# A nanobody against a helical face of an Acinetobacter DUF1871 protein

A lone tryptophan lay among the phenylalanines, leucines and isoleucines of this site on a DUF1871 family protein from Acinetobacter. Beside these nonpolar side chains, an acidic stretch ran along one helix and into the following loop. The binder was a nanobody of 122 residues.

Target sequence: MTQPDPAEQFILNIRQTLNHDWNPISVGNSPELQDEYDSYIDGLLDILDDENASIDALKDYLLIIENEQMGLEPDSNKAQKVAEKLWQHFERFIA

Starting nanobody: QVQLQESGGGSVQAGGSLTLSCAASGYTDLLYTMGWFRQAPGKENEGVAAILYGSGSTTYADSVKGRFTISRDNAKDTVYLRMNSLKPEDTAIYYCASLTVRERLRGEPGYWGQGTQVTVSS

Computed backbone of the complex, before any changes:
Amino acid sequence: MTQPDPAEQFILNIRQTLNHDWNPISVGNSPELQDEYDSYIDGLLDILDDENASIDALKDYLLIIENEQMGLEPDSNKAQKVAEKLWQHFERFIA
Amino acid sequence: QVQLQESGGGSVQAGGSLTLSCAASGYTDLLYTMGWFRQAPGKENEGVAAILYGSGSTTYADSVKGRFTISRDNAKDTVYLRMNSLKPEDTAIYYCASLTVRERLRGEPGYWGQGTQVTVSS
């Protein structure tokens, strides 16, 4: 079995979670738009490198984007589930 | 600069226990993810356990889950690895290290200790 580079796999897992689990503007399943949420990945990495990294910090970041950048009603339940999945990717990457 | 120093290694029979310590000194307010890594003769480094200081979350390699426990003191100065039910395949040089997510993504070295030998005999 081939194993991808762990760093590449970590970033791909984040992208897939944003496209398929978060997907607040319904573009994540479009083959030509798979990079539409990529601009938010740097912010996620900054949160994960902060002393106070947490699921709640990831969730709050997603909710701020939904409300303030996209003009949407924040979906707190979905943001919680997405943040938990992002946290799992992070935990597996740092182990 | 940050300096990391491991201690507590030694020889033990299979089934035994050891506790490793990693003492941090210098500019330690840069340390918020700490981990233990190991390198057996002829093998690549592998991650063993990591702890995040803010949340206190811990994570472990599958090969050590249930047997090893990582912890820290309240001040970030010392990180411990309690190793129970040791097996000959746990024989390795154990290193403590601190690498950020971005350092790992870039392949940068981070901060590493000099290592401490753990030997588990049958």
């Amino acid at each position: 079995m081939t194993q991808p580079d762990p760093a590449e796999q970590f970033i791909l897992n984040i992208r897939q979670t944003l496209n398929h689990d978060w997907n607040p503007i319904s573009v994540g399943n479009s083959p030509e738009l798979q990079d539409e949420y990529d601009s938010y990945i740097d912010g996620l990495l900054d949160i994960l490198d902060d002393e106070n990294a947490s699921i709640d910090a990831l969730k709050d970041y997603l909710l701020i984007i939904e409300n303030e950048q996209m003009g949407l009603e924040p979906d707190s339940n979905k943001a919680q589930k997405v943040a938990e999945k992002l946290w799992q990717h992070f935990e597996r990457f740092i182990a | 600069q940050v300096q990391l120093q491991e201690s507590g290694g030694g020889s033990v029979q299979a089934g035994g226990s050891l506790t490793l310590s990693c003492a941090a000194s210098g500019y330690t307010d840069l340390l918020y993810t700490m981990g233990w890594f190991r390198q057996a003769p002829g093998k690549e480094n592998e991650g063993v356990a990591a702890i995040l200081y803010g949340s206190g979350s811990t994570t472990y390699a599958d090969s050590v889950k249930g047997r090893f426990t990582i912890s820290r003191d309240n001040a970030k100065d010392t990180v411990y690895l309690r190793m129970n039910s040791l097996k000959p395949e746990d024989t390795a040089i154990y290193y403590c290290a601190s690498l950020t997510v971005r350092e790992r993504l870039r392949g940068e070295p981070g901060y590493w200790g000099q290592g401490t030998q753990v030997t588990v005999s049958s």

Structures and changes in binding alike came from a prediction model and its scoring of the interface, with nothing measured at the bench. Residues are numbered sequentially along each chain, not by an antibody scheme.

At the outset, the nanobody's CDR1 loop lay against target residues Asp49 to Glu51, and CDR2 covered Trp87, Phe90 and Ile94. CDR3 spanned both kinds of surface, with its Arg102 forming salt bridges to the target's Asp42 and Asp46. A script chose swaps in the nanobody, and each variant was built on and compared with the best design so far, the incumbent.

## Gly54→Leu

With Gly54→Leu in CDR2, the nanobody was predicted to bind far worse. The glycine had made a backbone-to-backbone hydrogen bond with the target's Glu51, whereas the variant could not be placed with confidence. A branched, greasy side chain probably suited this polar loop poorly, and the starting design remained the incumbent.

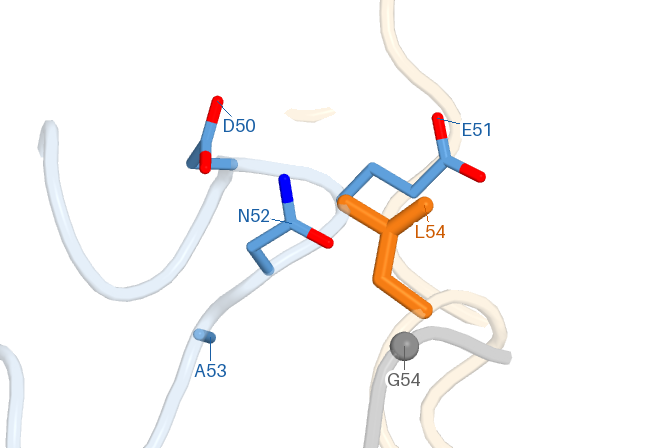
Gly54→Leu overlaid on the earlier pose near target Asp50 to Ala53, with the old residue gray, the new one orange and the target's residues blue. These views use one predicted model apiece and draw its polar contacts as dashes; a bond that most other predictions lack is treated as absent in the text.

## Leu105→Glu

The CDR3 swap Leu105→Glu was far inferior by the score and was discarded. Leucine had nestled among the target's Ala7, Ile11, Leu45 and Phe93, and no reliable complex emerged with glutamate. Burying a carboxylate among nonpolar groups costs hydration, and the acidic helix nearby may have added repulsion.

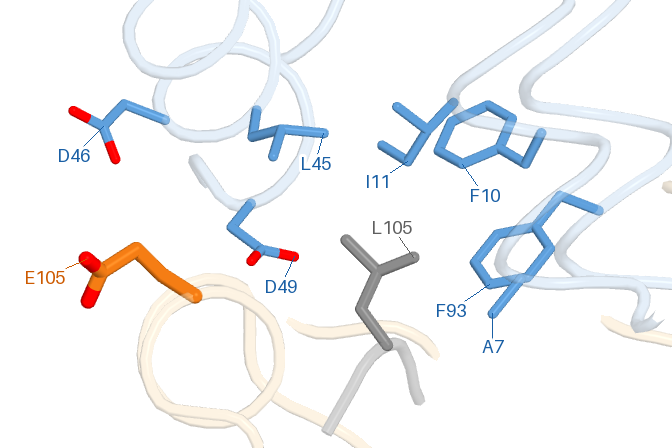
Leu105→Glu laid onto the earlier pose, with target residues including Ala7, Ile11, Leu45 and Phe93.

## Leu30→Gly and Gly54→Lys

Leu30→Gly in CDR1 and Gly54→Lys in CDR2 gave a variant predicted to bind better, which became the incumbent. Position 30 had no lasting target contact in either form. Lys54 traded glycine's backbone bond for a salt bridge with the target's Glu51 and a hydrogen bond to its Asn52, while the nanobody's framework Lys76 lost its own bridge to Glu51.

Position 54 could evidently hold a side chain, and a flexible cation plausibly matched the loop where leucine had not. The gain nevertheless belonged to the pair, since neither swap was tested alone.

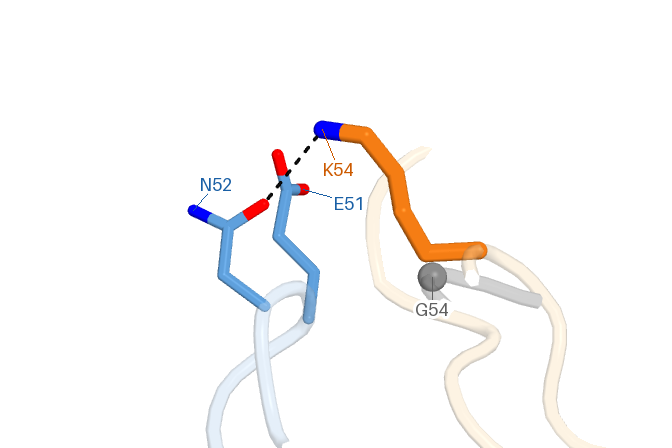
Gly54→Lys beside the target's Glu51 and Asn52.

## Val101→Phe

Val101→Phe in CDR3 left predicted binding about the same, so valine stayed. Valine had touched the target's Asp49, Phe90 and Phe93 and bonded to Asp49 through its backbone. Phenylalanine also reached Leu45 and Leu48, but lost that hydrogen bond as the pose shifted.

The nanobody's Gly30 now bonded to Asp49, although its Asp29 came close to that like charge. Its Tyr32 exchanged the target's Glu51 for Phe93, its Ala50 left Ile94, and its Leu52 left Trp87. Gains and losses apparently cancelled.

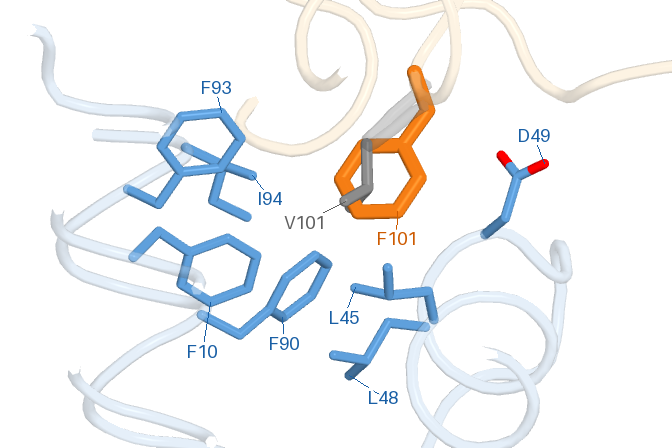
Val101→Phe among target residues including Leu45, Leu48, Asp49, Phe90 and Phe93.

## Asp29→Phe and Val101→Ile

Predicted binding was far worse when Asp29→Phe in CDR1 accompanied Val101→Ile in CDR3, and both were dropped. Asp29 had made no consistent target contact, while Val101 had lain against the target's Asp49, Phe90 and Phe93. With no trustworthy pose for the variant, the contacts could not show which swap was responsible.

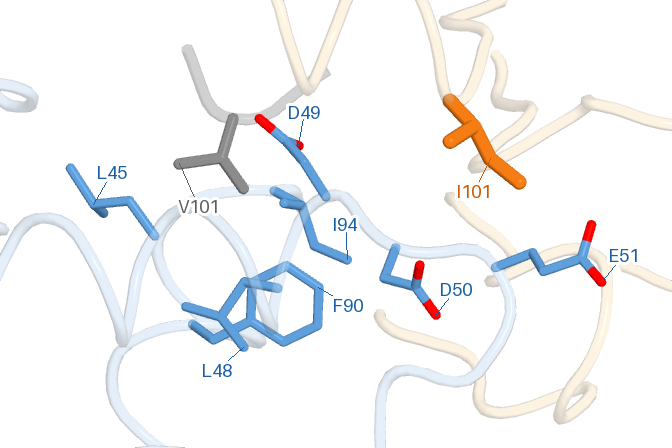
Val101→Ile superimposed on the earlier pose, near target Leu45, Leu48, Asp49 and Phe90.

## Tyr53→Trp

Tyr53→Trp in CDR2 was superior by the score and was carried forward. Neither ring made steady contact with the target, so the contacts did not explain the gain. The larger ring may have helped to brace the loop between the nanobody's Leu52 and Lys54.

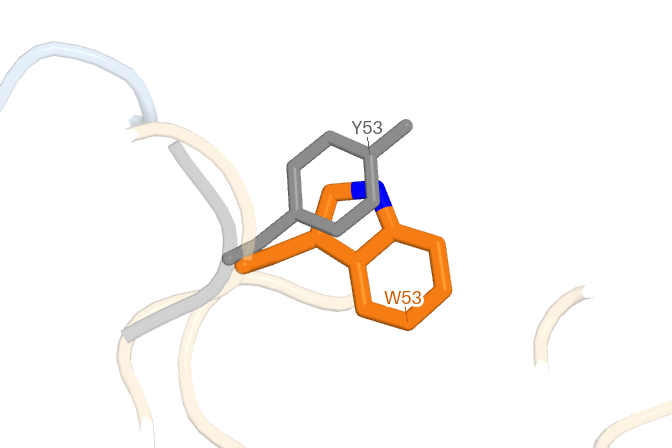
Tyr53→Trp, with no target residue near enough to be drawn.

## Leu52→Pro

The variant carrying Leu52→Pro in CDR2 was predicted to bind far worse and was set aside. Leucine had rested on the target's Trp87 and Phe90, and its replacement left the complex without a dependable pose. Proline probably could not reach across those rings, and its constrained backbone may also have distorted the loop.

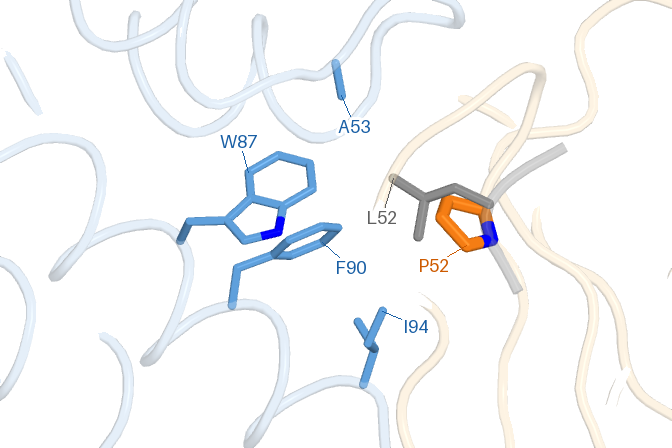
Leu52→Pro placed on the earlier pose, beside target Ala53, Trp87, Phe90 and Ile94.

## Thr58→Ala

After Thr58→Ala in CDR2, the nanobody was predicted to bind better, and the variant took over as incumbent. Both side chains only grazed the target's Glu91. Over in CDR3, Arg104 regained a hydrogen bond to the backbone of the target's Phe93, which it had made in the starting design. The benefit was probably indirect, perhaps a small change in seating.

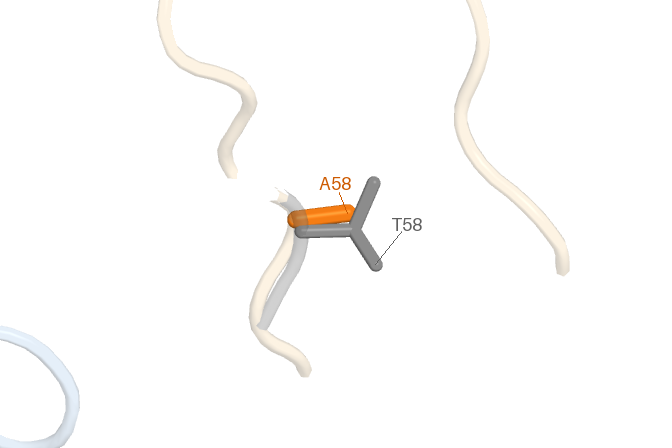
Thr58→Ala, shown without target residues because none lay close enough.

## Arg104→Asn

By the score, Arg104→Asn in CDR3 was far inferior, and arginine was retained. It had packed against the target's Phe93 and Ile94 and hydrogen-bonded to the backbone of both. Asparagine kept only the packing on Phe93, and the pose moved. Carbonyls at the end of a helix are good partners for a guanidinium group, and the short, neutral amide probably lacked the reach to serve them.

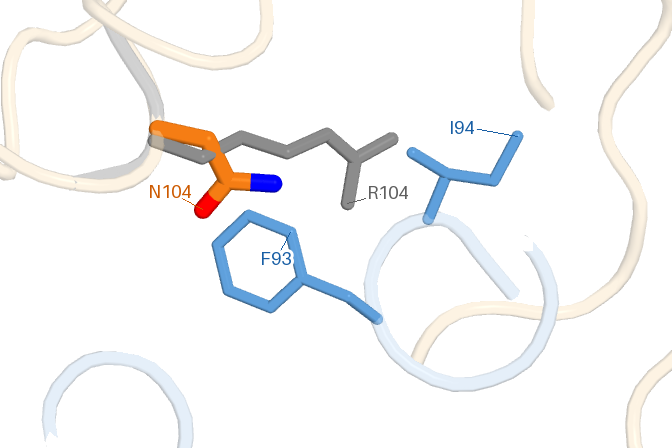
Arg104→Asn next to the target's Phe93 and Ile94.

## Tyr32→Arg and Ser57→Ala

Together, Tyr32→Arg in CDR1 and Ser57→Ala in CDR2 were superior by the score, and both entered the incumbent. Tyrosine had leaned on the target's Asp50 and Glu51. Arginine lay along Asp49 and Glu51 and hydrogen-bonded to the Asp49 backbone, plausibly helped by the surrounding negative charge. Ala57 gave up serine's glancing contacts with the target's Trp87 and Glu91.

Elsewhere, the nanobody's Thr33 settled against the target's Ile94, while its Thr100 eased away from Asp49 and its Val101 from Phe93. This variant alone could not divide the credit between the swaps.

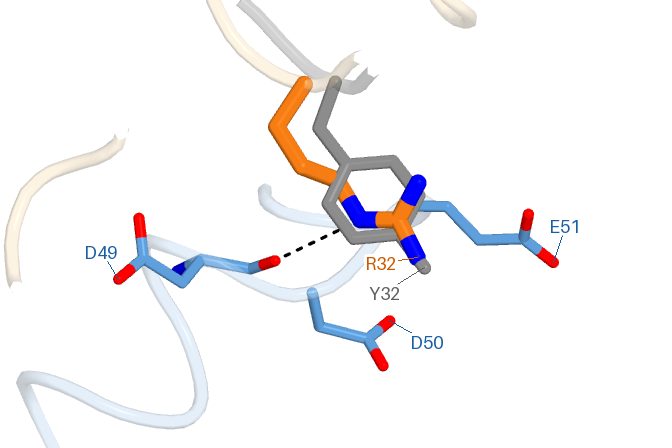
Tyr32→Arg alongside target Asp49, Asp50 and Glu51.

## Arg104→Ile and Leu105→Tyr

The adjacent CDR3 swaps Arg104→Ile and Leu105→Tyr were predicted to bind far worse as a pair and were not kept. The model found no convincing arrangement of the two proteins. Isoleucine could not supply arginine's side-chain hydrogen bonds to the target's Phe93 and Ile94, and tyrosine may have overfilled leucine's place beside Ile11 and Leu45. Either change might have been enough.

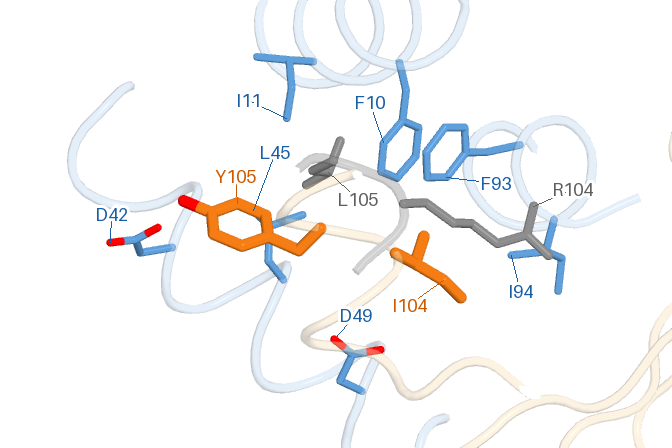
Arg104→Ile and Leu105→Tyr overlaid on the earlier pose, with target residues including Ile11, Leu45, Phe93 and Ile94.

## Leu105→Trp

Leu105→Trp in CDR3 proved far inferior by the score, leaving leucine in place. Tryptophan still touched the target's Ala7 and Ile11 but lost Leu45 and Phe93. Nonpolar character alone was therefore insufficient: the broad, rigid indole apparently could not settle where a compact aliphatic side chain had fitted.

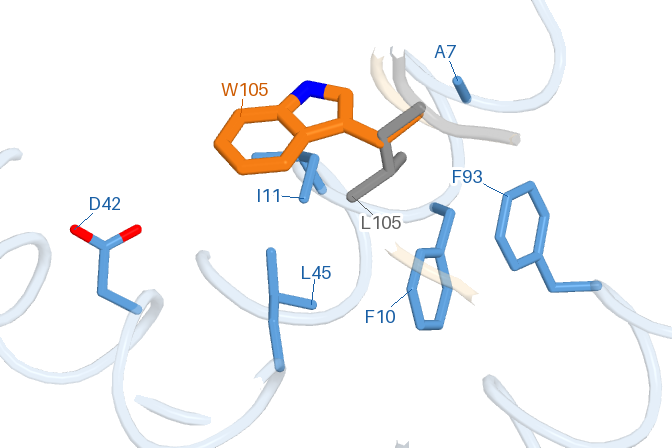
Leu105→Trp with surrounding target residues including Ala7, Ile11, Leu45 and Phe93.

## Thr33→Leu and Val101→Ile

A variant combining Thr33→Leu in CDR1 with Val101→Ile in CDR3 was predicted to bind far worse and went no further. Leu33 kept threonine's contact with the target's Ile94. Ile101 preserved valine's contacts with Asp49 and Phe90 and added Phe93, while the nanobody's Arg104 stopped packing on Ile94.

These modest differences hardly explained so large a fall, though crowding was possible. Both variants containing Ile101 had fared badly, but each carried a second swap.

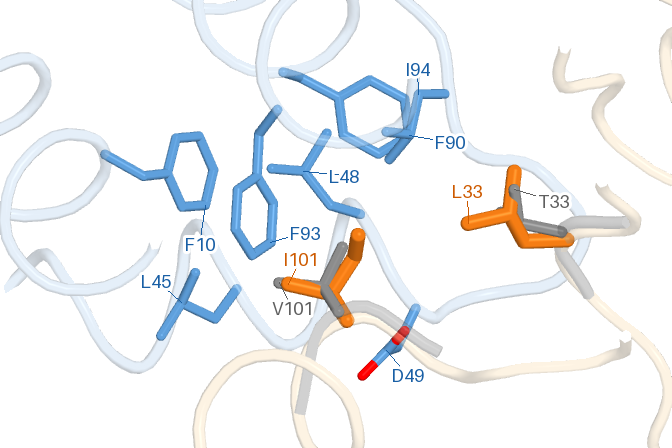
Thr33→Leu and Val101→Ile facing target residues including Asp49, Phe90, Phe93 and Ile94.

## Arg32→Tyr

Reversing the earlier CDR1 swap with Arg32→Tyr gave a nanobody predicted to bind worse, so the incumbent stood. Tyrosine returned to the target's Asp50 and Glu51 without arginine's bond to the Asp49 backbone. The nanobody's Thr33 lost Ile94, although its Val101 recovered Phe93. Because Ala57 stayed in place, this comparison isolated position 32 and showed that the prediction favored arginine in its own right.

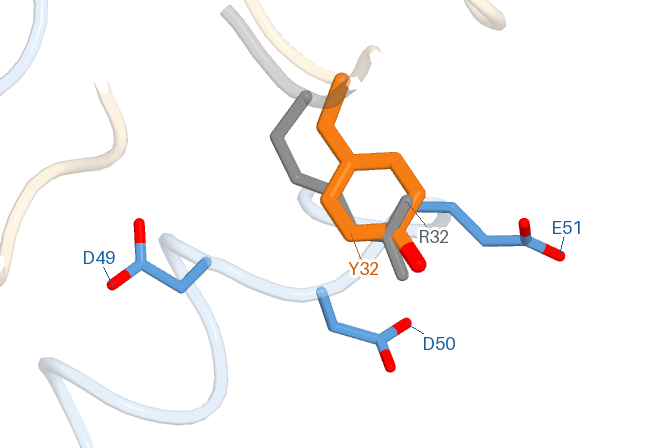
Arg32→Tyr near the target's Asp49, Asp50 and Glu51.

## Thr33→Tyr and Ala50→Val

Thr33→Tyr in CDR1 with Ala50→Val in CDR2 was inferior by the score, and neither was adopted. Tyr33 left the target's Ile94 to pack on Leu48 and Phe90 and bond to the Leu48 backbone. Val50 kept alanine's contact with Ile94 and added Ala95.

The nanobody's Thr59 gained a hydrogen bond to the target's Glu91 but lost Ile94, which its Leu99 now touched. Its Leu52 slid off Trp87 and Phe90 onto the target's Ala53. The added bulk seemed to have bought new contacts at the expense of more useful aromatic packing.

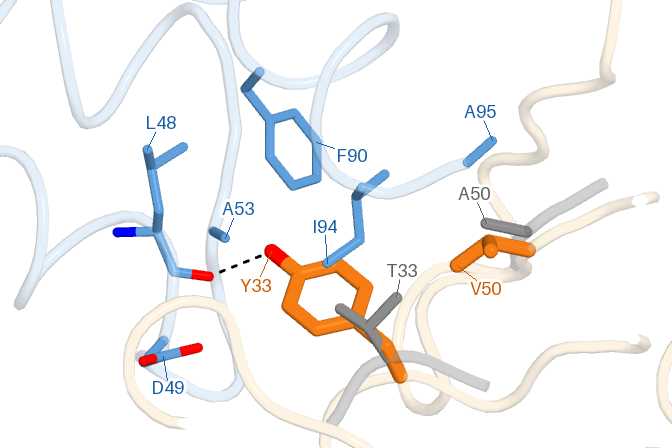
Thr33→Tyr and Ala50→Val with target residues including Leu48, Phe90, Ile94 and Ala95.

## Leu52→Gly and Thr100→Phe

With Leu52→Gly in CDR2 and Thr100→Phe in CDR3, predicted binding became far worse, and the pair was rejected. No credible binding geometry was found. Glycine removed the side chain covering the target's Trp87 and Phe90, while phenylalanine put a large ring where threonine had just brushed Asp49. The proline result made the loss of leucine a reasonable suspect, without clearing Phe100.

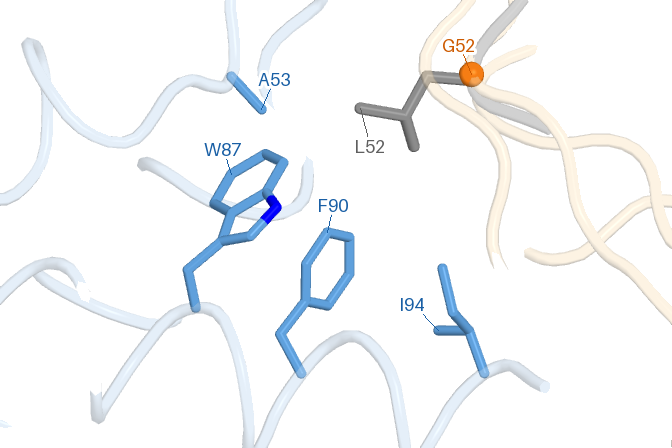
Leu52→Gly laid onto the earlier pose, near target Ala53, Trp87, Phe90 and Ile94.

## Arg32→Tyr and Thr59→Ser

Pairing Arg32→Tyr in CDR1 with Thr59→Ser in CDR2 was inferior by the score, and the incumbent was unchanged. Tyrosine again forfeited the bond to the target's Asp49 backbone. Serine, lacking threonine's methyl group, kept Glu91 and Ala95 but lost Ile94.

The nanobody's Thr33 also left Ile94, and its Arg104 lost the bond to Phe93, while its Thr100 regained packing on Asp49. Since Tyr32 alone had already been unfavorable, serine's share was uncertain.

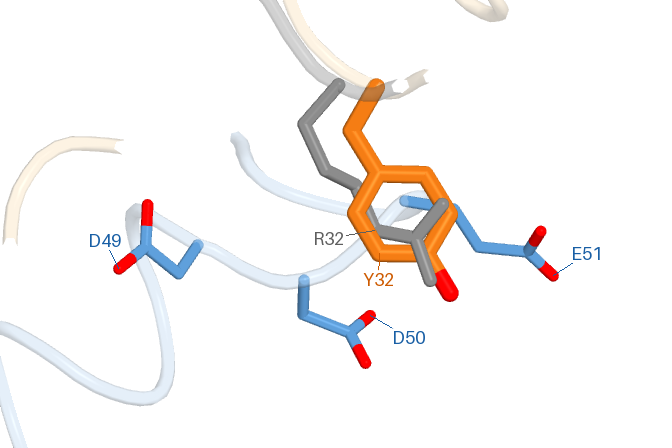
Arg32→Tyr against the target's Asp49 to Glu51.

## The resulting nanobody

The best design overall carried Leu30→Gly, Tyr32→Arg, Tyr53→Trp, Gly54→Lys, Ser57→Ala and Thr58→Ala. It had a confidently modelled interface and was predicted to bind far better than the starting nanobody.

Final nanobody: QVQLQESGGGSVQAGGSLTLSCAASGYTDGLRTMGWFRQAPGKENEGVAAILWKSGAATYADSVKGRFTISRDNAKDTVYLRMNSLKPEDTAIYYCASLTVRERLRGEPGYWGQGTQVTVSS

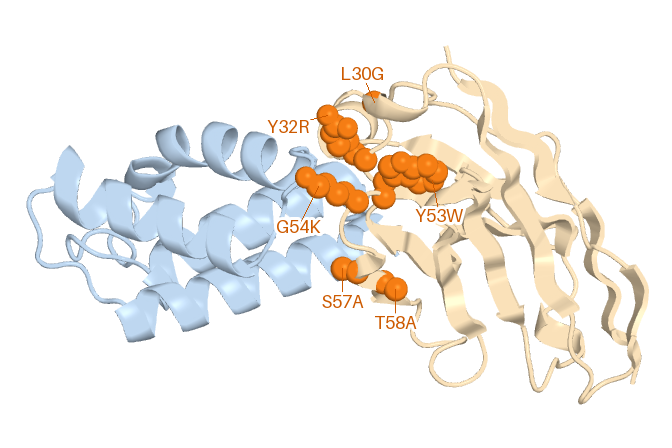
The whole final complex, with the target pale blue, the nanobody pale orange and the side chains that differ from the start as orange spheres.

## What the target asked of a binder

On the nonpolar surface, the predictions favored closely fitting aliphatic side chains. The nanobody's Leu52 covered the target's Trp87 and Phe90, and its Leu105 sat among Ala7, Ile11, Leu45 and Phe93. Its Val101 joined Asp49 to Phe90, with phenylalanine tolerated there to no advantage. The small binder residues Thr33, Ala50 and Thr59 gathered around the target's Ile94.

At the polar margins, the predictions favored long, positively charged side chains. The nanobody's Arg32 engaged the target's Asp49 backbone, and its Arg104 bonded to the backbone at Phe93 and Ile94. Its Lys54, introduced alongside Gly30, met Glu51 and Asn52. Its Arg102 bridged to Asp42 and Asp46, although no swap tested its importance. Trp53 and Ala58 in the nanobody also helped the score, probably indirectly.

The predictions argued against an acid or a bulky ring at binder position 105, a short amide at 104, leucine at 54 and proline at 52. Variants with larger residues at 33 also lost ground, though always with a second swap. Overall, they favored keeping the compact nonpolar contacts intact and placing cations along the acidic edge.